# Substitutions in a minibinder against thioredoxin TrxC

The target is thioredoxin TrxC from Xanthomonadaceae.

Target sequence: MDAATTQLACPHCLAINRVPDARMGDDPVCGRCQQPLFTGLPVALTAANAEALLLKSEQPVIIDAWAGWCGPCRSFAPVFAAACQRLEPQFRFVKLDTEAESQLASQFRIQSLPTLIAWQGSRDGGHEVARSSGALPMPAFMQWIAQSYGLA

Starting binder sequence: LPDVTVAFSRDGDIEYVTIDGVRYAPRFRERARRGPRLRVVYWDRRRRILALRDDDGEIYLLVLRLLR

Predicted complex (target, then binder):
Amino acid sequence: MDAATTQLACPHCLAINRVPDARMGDDPVCGRCQQPLFTGLPVALTAANAEALLLKSEQPVIIDAWAGWCGPCRSFAPVFAAACQRLEPQFRFVKLDTEAESQLASQFRIQSLPTLIAWQGSRDGGHEVARSSGALPMPAFMQWIAQSYGLA
Amino acid sequence: LPDVTVAFSRDGDIEYVTIDGVRYAPRFRERARRGPRLRVVYWDRRRRILALRDDDGEIYLLVLRLLR
Repeated sequence: MDAATTQLACPHCLAINRVPDARMGDDPVCGRCQQPLFTGLPVALTAANAEALLLKSEQPVIIDAWAGWCGPCRSFAPVFAAACQRLEPQFRFVKLDTEAESQLASQFRIQSLPTLIAWQGSRDGGHEVARSSGALPMPAFMQWIAQSYGLA
Repeated sequence: LPDVTVAFSRDGDIEYVTIDGVRYAPRFRERARRGPRLRVVYWDRRRRILALRDDDGEIYLLVLRLLR
């Protein structure tokens, strides 16, 4: 008898963890580095961690593509962070600095800022589910997340 | 969809929900913008994700923990 588990990459050391679904809400820690798998804070998406976070993690991942020169990106950051606190551990929240990570930004075809991407990872692979151009106020952001994943 | 009732604090925050007789709390408190008229539109018992909709169509997406 197999208990249902969720495969997750550790955002700190990138080790692959399998967490029983029943224990996802119990502040799970990484088996390798012992750091929390979810801190309530968005994780920086980089070339070094994108494979682990997007292609080896069985979870929805919400991506905020931003740049420092982008005023609306700065105004949206607190909304994104608050949603992260509300929706972890069931969603991963990541931020893509399009200037520091120009290759990733190109791979996602980021053409305006901010761009929000709803992603669905699996144990081996993942795909984009939806995207939205521009910042959203919290109610619209929650609605967009729910609609992107068929939750409403 | 399950039978859901929503309990509110004096300040209008969703304090807890009862789903088929089992009480849960949101992991973080969330204010309902249009008061207590919330309808269930999605429930995943295993992941404990609840989506509620108010009369204006606003979605409240909640990650719940079990209360006892």

All structures and effects on binding described here are computational estimates, presumably reasonable but not measured.

## 1. E58R

The binder substitution E58R is predicted to leave binding about as strong as in the reference, the best design so far and here the starting sequence. Glutamate and arginine at this strand 6 position both rest against target P139, which suggests that the contact depends little on charge. Binder R27 gains a hydrogen bond to the backbone of target E88, without evident benefit. E58 is retained.

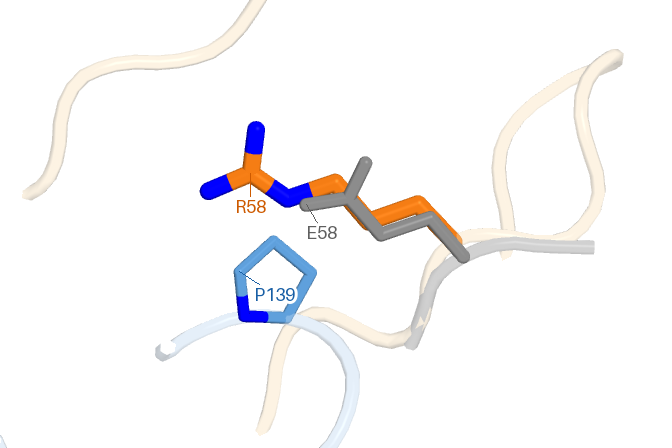
E58R beside target P139, with the old side chain in gray, the new one in orange and target residues in blue. Here and below, any dashes link polar atoms that lie close in one sampled model; the text goes by what most predictions agree on, which may be fewer bonds.

## 2. R47T/E58R/L61W

Variant R47T/E58R/L61W shows a large loss in predicted affinity and cannot be placed reliably on the target. In the reference, the backbone of binder loop residue R47 hydrogen-bonds to target Q90, while L61, on strand 6, lies against target L87, I145, A146 and L151. Tryptophan may be too bulky for that hydrophobic patch. E58R was neutral alone, but the other two substitutions cannot be separated, and none is kept.

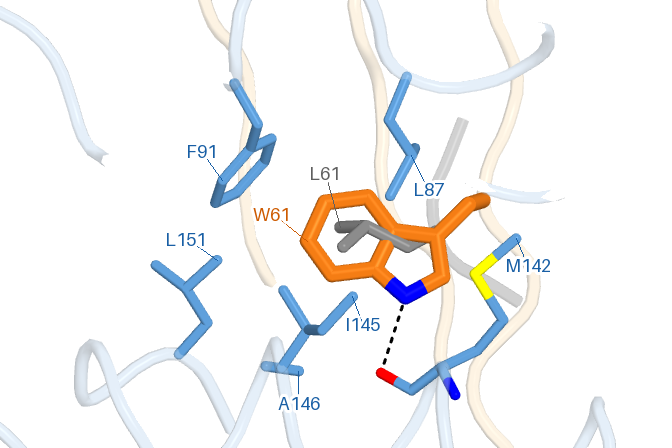
L61W among target L87, F91, M142, I145, A146 and L151.

## 3. L61I

Benchmarked against the reference, L61I ranks higher for predicted binding. Isoleucine preserves the contacts with target L87, I145, A146 and L151 and also reaches M142, while binder E30 stops resting against target R86. The two side chains are the same size, so the gain probably reflects shape: isoleucine branches nearer the backbone, which suits a strand and may fit this patch more closely. The candidate becomes the reference.

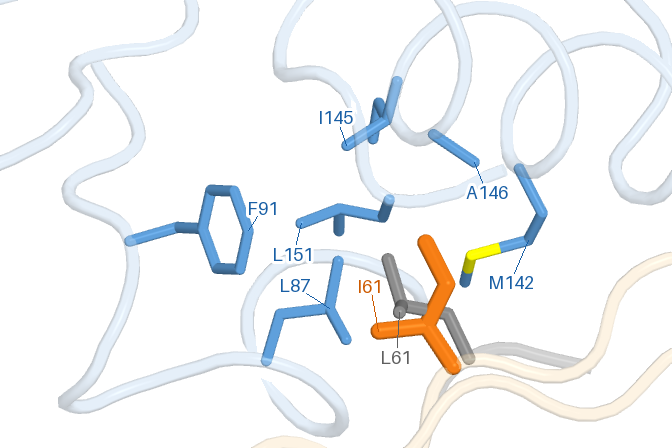
L61I with target L87, F91, M142, I145, A146 and L151.

## 4. F28K/I49T/I59W

If F28K/I49T/I59W were made, binding would be expected to suffer severely, and no dependable complex emerges. In the reference, binder loop residue F28 lies against target Q85 and R86, I49 on strand 5 meets target Q90, and I59 on strand 6 only grazes target M142, A146 and A152. Lysine could repel R86, threonine offers less nonpolar surface, and tryptophan may crowd the interface. Any of these could contribute, and all three are discarded.

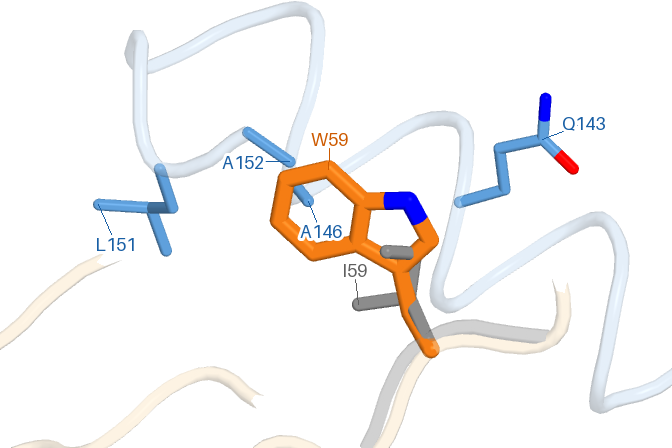
I59W near target Q143, A146, L151 and A152, with the variant superimposed on the reference pose.

## 5. I59F

Carrying I59F, the modelled complex appears far less stable than the reference and has no well-defined arrangement. Although binder I59 makes only glancing contact with target M142, A146 and A152, there is apparently little room for an aromatic ring, a reading that also fits the tryptophan in candidate 4. I59 stays.

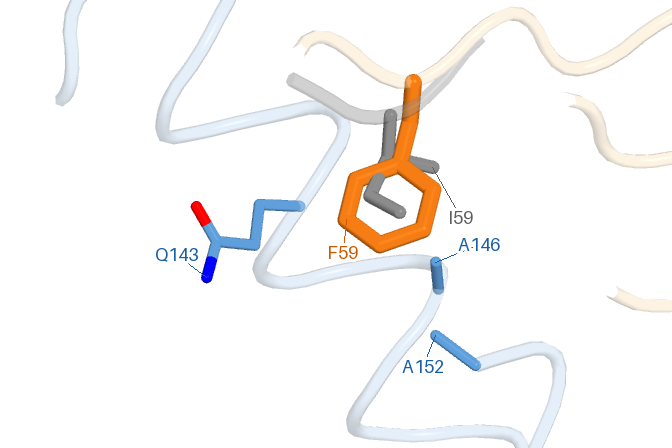
I59F facing target Q143, A146 and A152.

## 6. F28S

On the predictions, F28S makes little difference to binding. Serine keeps the contact with target R86 but loses Q85, and binder E30 settles against R86 again. The aromatic ring thus seems dispensable against these polar helix residues. The reference is unchanged.

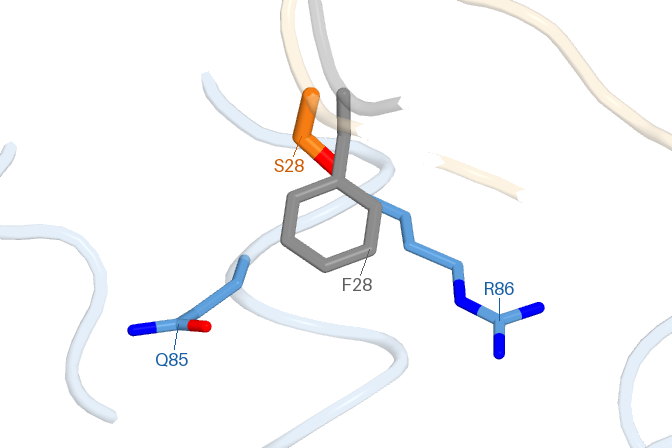
F28S next to target Q85 and R86.

## 7. Y16R/F28S/I49L

Y16R/F28S/I49L is predicted to make the binder more potent than the reference. Binder position 16, on strand 2, has no persistent target contact with either residue, and S28 again touches only target R86. L49 retains target Q90 and extends to F91 and L151, hydrophobic partners well suited to leucine. Binder R47 also gains a further hydrogen bond to Q90.

Because F28S was neutral alone, I49L is the most plausible source of the gain, although it is not isolated. All three substitutions are carried forward.

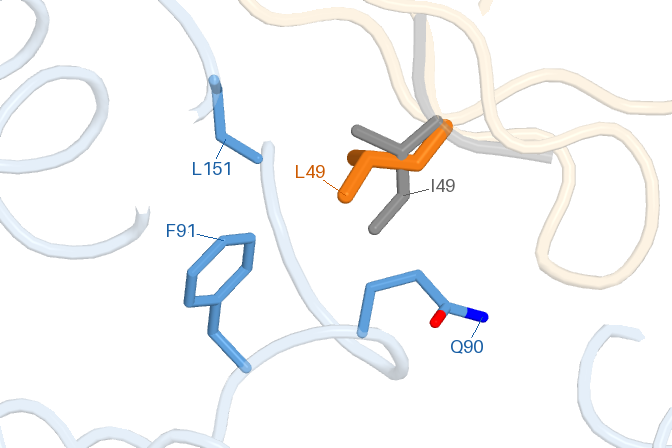
I49L with target Q90, F91 and L151.

## 8. R29P

Variant R29P gives essentially no change in computed affinity. Neither residue at this binder loop position engages the target consistently, and the loop appears to tolerate the rigidity of proline. Neighbouring E30 comes to rest against target R86, with no clear advantage. R29 is retained.

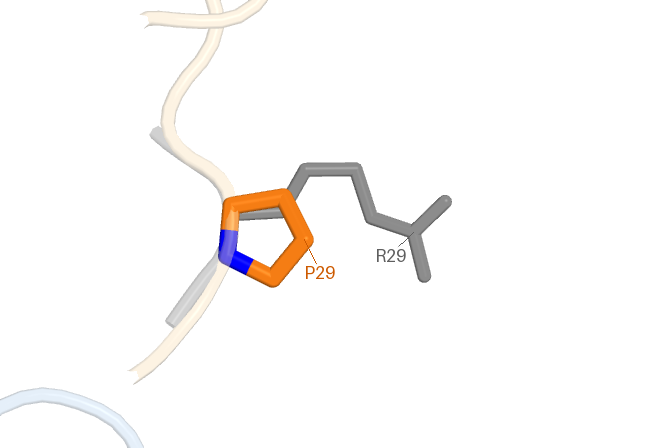
R29P, with no target residue near enough to be shown.

## 9. R16Y/S28Y/I61L

Compared with the reference, R16Y/S28Y/I61L ranks lower for predicted binding. Binder position 16 still lacks a lasting contact, and Y28 adds target Q85 to R86. L61 keeps target L87, M142, I145 and A146 but loses L151, while binder L49 loses both Q90 and L151.

Poorer coverage of L151 is a plausible cause, and the result agrees with the preference for isoleucine in candidate 3. Since leucine reaches M142 here, that contact alone is unlikely to explain the preference. The individual effects remain unresolved, and the candidate is dropped.

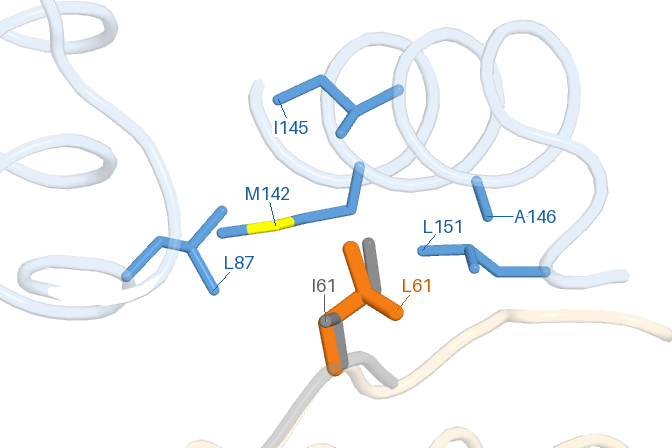
I61L against target L87, M142, I145, A146 and L151.

## 10. E30Q/R34G/G35R

With E30Q/R34G/G35R, binding is expected to improve. All three positions lie in a binder loop. E30 forms a salt bridge with target R86, whereas the neutral Q30 simply lies against it, and positions 34 and 35 make no sustained target contact before or after. These contacts do not explain the gain. Moving the glycine might relax the loop, but no single substitution can be credited. The candidate becomes the reference.

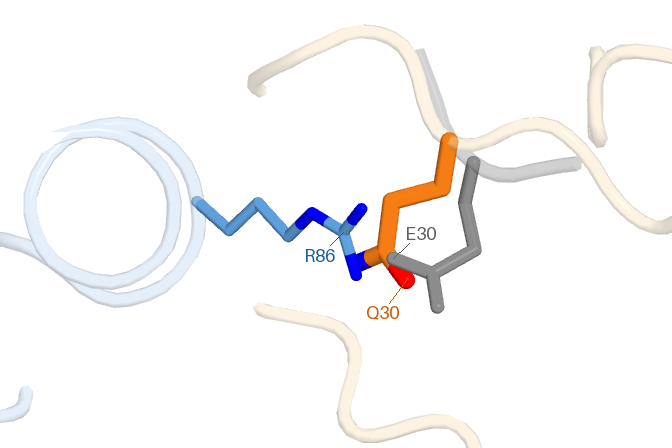
E30Q alongside target R86.

## 11. I61P

With I61P, the predicted complex looks much less stable than the reference, and the binder finds no reliable position. Binder I61 covers target L87, M142, I145, A146 and L151. Proline has less reach and lacks the backbone NH used in strand pairing, so it probably both vacates the patch and distorts strand 6. I61 is kept.

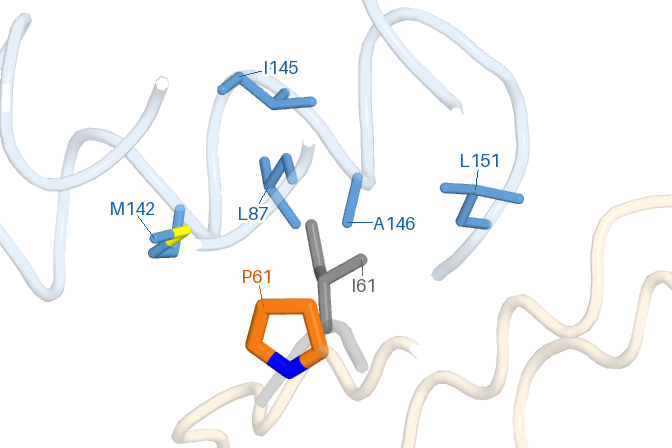
I61P at target L87, M142, I145, A146 and L151.

## 12. L49M

As modelled, L49M is a large loss for binding. In the current reference, binder L49 contacts target F91 and L151. Methionine keeps both and adds Q90, but binder R46 loses its contact with target D21. The local contacts alone do not account for so large a drop; the longer, more flexible side chain may seat the binder less well. The substitution is rejected.

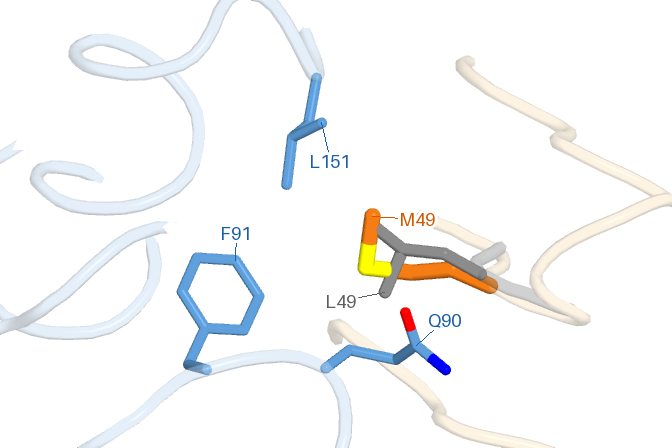
L49M near target Q90, F91 and L151.

## 13. G57T

G57T is predicted to render the binder far less potent, and no trustworthy bound structure results. Binder G57, on strand 6, only brushes target Q143, so lost contact is an unlikely explanation. Glycine may instead permit a backbone geometry that the branched threonine cannot adopt. G57 remains.

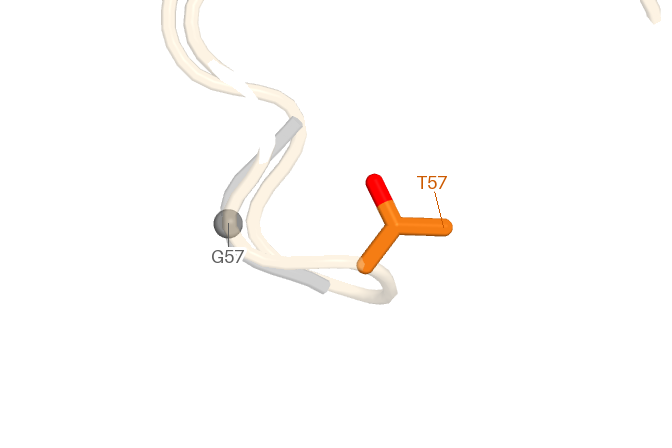
G57T superimposed on the reference pose, with no target residue close enough to appear.

## 14. R47S

Variant R47S shows a steep fall in computed affinity. Binder R47 holds target Q90 through a backbone hydrogen bond, a further hydrogen bond and close packing. Serine preserves only the backbone bond, the binder shifts on the target, and binder R46 loses target D21. The long, hydrogen-bonding arginine side chain therefore seems to help fix the binder's orientation, and it is retained.

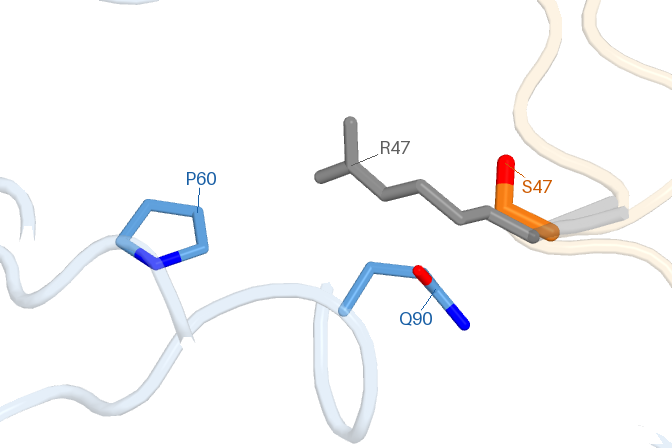
R47S with target P60 and Q90.

## 15. R47D/L49I/R53D

Set against the reference, R47D/L49I/R53D ranks far lower for predicted binding. Like serine, binder D47 keeps only the backbone bond to target Q90, and binder R46 again loses target D21. I49 touches Q90 in place of target F91 and L151. On strand 5, binder D53 gives up the marginal contact of R53 with target A152.

The changes at 47 resemble those in candidate 14 and might suffice, although the lost hydrophobic contacts and the two charge reversals could also contribute. None is carried forward.

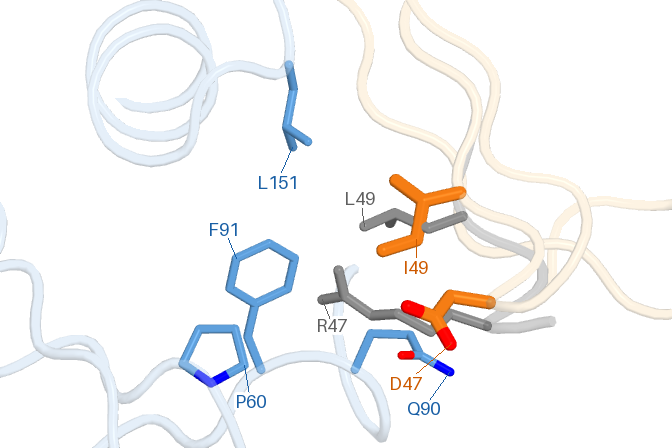
L49I and R47D near target P60, Q90, F91 and L151.

## 16. Q30W/R53F/I61V

Were Q30W/R53F/I61V introduced, predicted binding would be heavily compromised, with the binder's placement left uncertain. Large aromatic residues replace binder Q30, beside target R86, and binder R53, which skims target A152. Valine keeps the branching of I61 but is shorter, and may underfill the patch around target L87 and L151. The cause cannot be assigned, and the reference stands.

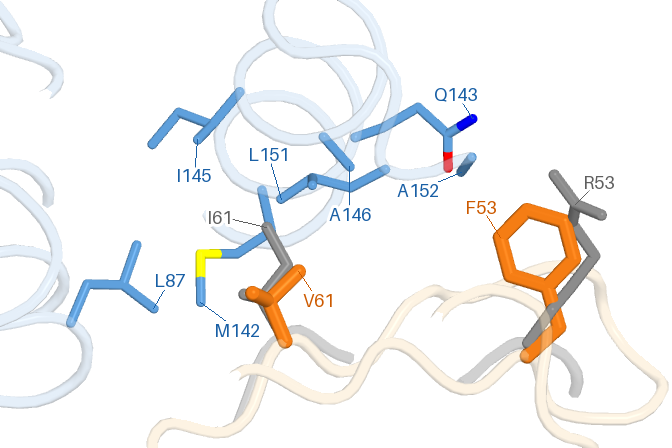
I61V and R53F with target L87, M142, Q143, I145, A146, L151 and A152.

## 17. V63M

Bearing V63M, the complex is computed to be much less stable than the reference. Binder V63, on strand 6, sits against target L87 and Q90. Methionine keeps these and reaches P89, but binder R47 loses a hydrogen bond to Q90. The longer side chain may disturb the arrangement around Q90, at a cost that the added contact does not offset. V63 is kept.

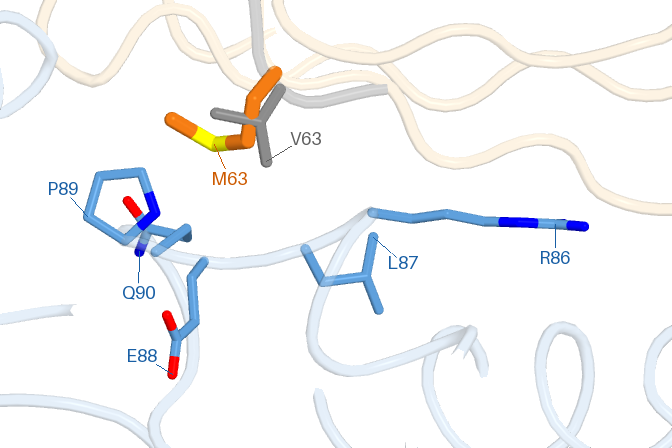
V63M beside target R86, L87, E88, P89 and Q90.

## 18. S28P/R47Q/R48E

By prediction, S28P/R47Q/R48E is a major loss for binding, and it yields no credible docked arrangement. In the reference, binder S28 has only slight contact with target Q85 and R86, R47 grips target Q90, and R48, on strand 5, has no regular partner on the target. Losing R47 is a likely factor given candidate 14, but the loop proline and the charge reversal at 48 cannot be excluded. The candidate is discarded.

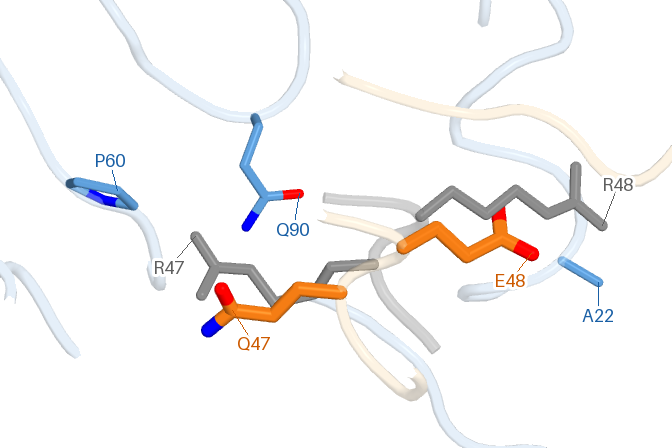
R47Q and R48E near target A22, P60 and Q90.

## Resulting design and target preferences

The best design overall is candidate 10, which carries Y16R/F28S/E30Q/R34G/G35R/I49L/L61I. Its predicted binding is far better than that of the starting design, and its interface is modelled with confidence.

Final binder sequence: LPDVTVAFSRDGDIERVTIDGVRYAPRSRQRARGRPRLRVVYWDRRRRLLALRDDDGEIYILVLRLLR

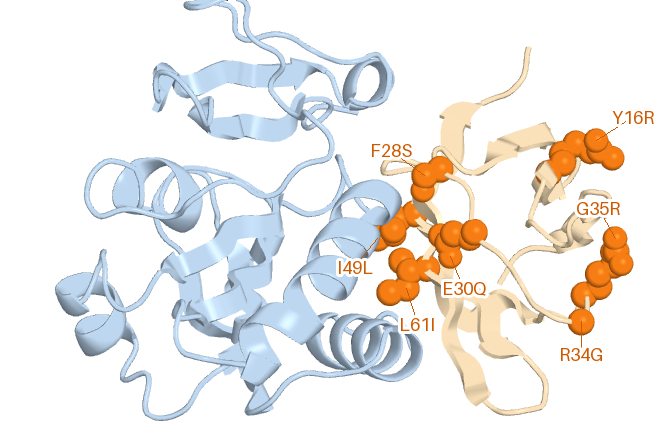
The whole final complex, with the target in pale blue, the binder in pale orange and side chains that differ from the start as orange spheres.

The predictions favor closely fitted aliphatic side chains at the centre of the interface. Binder position 61 does best as isoleucine, covering target L87, M142, I145, A146 and L151. Leucine at 49 meets target F91 and L151, and a compact valine at 63 meets L87 and Q90. Binder Y42, V41 and E58 border this region, against target L151, A152 and P139, respectively.

Around it, the models favor long polar side chains. Binder R47 hydrogen-bonds to target Q90, and every candidate that replaces it fares far worse. Binder R46 forms a salt bridge with target D21, while R27 forms one with target D27 and hydrogen-bonds to the backbone of G25, although neither arginine is tested by substitution. Target R86 does not appear to need an acidic partner, since binder Q30 serves there. The binder also tolerates serine at 28, proline at 29 and arginine at 58.

The predictions argue against methionine at binder 49 or 63, an aromatic ring at 59, proline at 61, threonine at 57 and a short side chain at 47. Tryptophan and valine at 61 are also suspect, though seen only in combinations. On this target, the fit of a side chain appears to matter more than how many residues it reaches.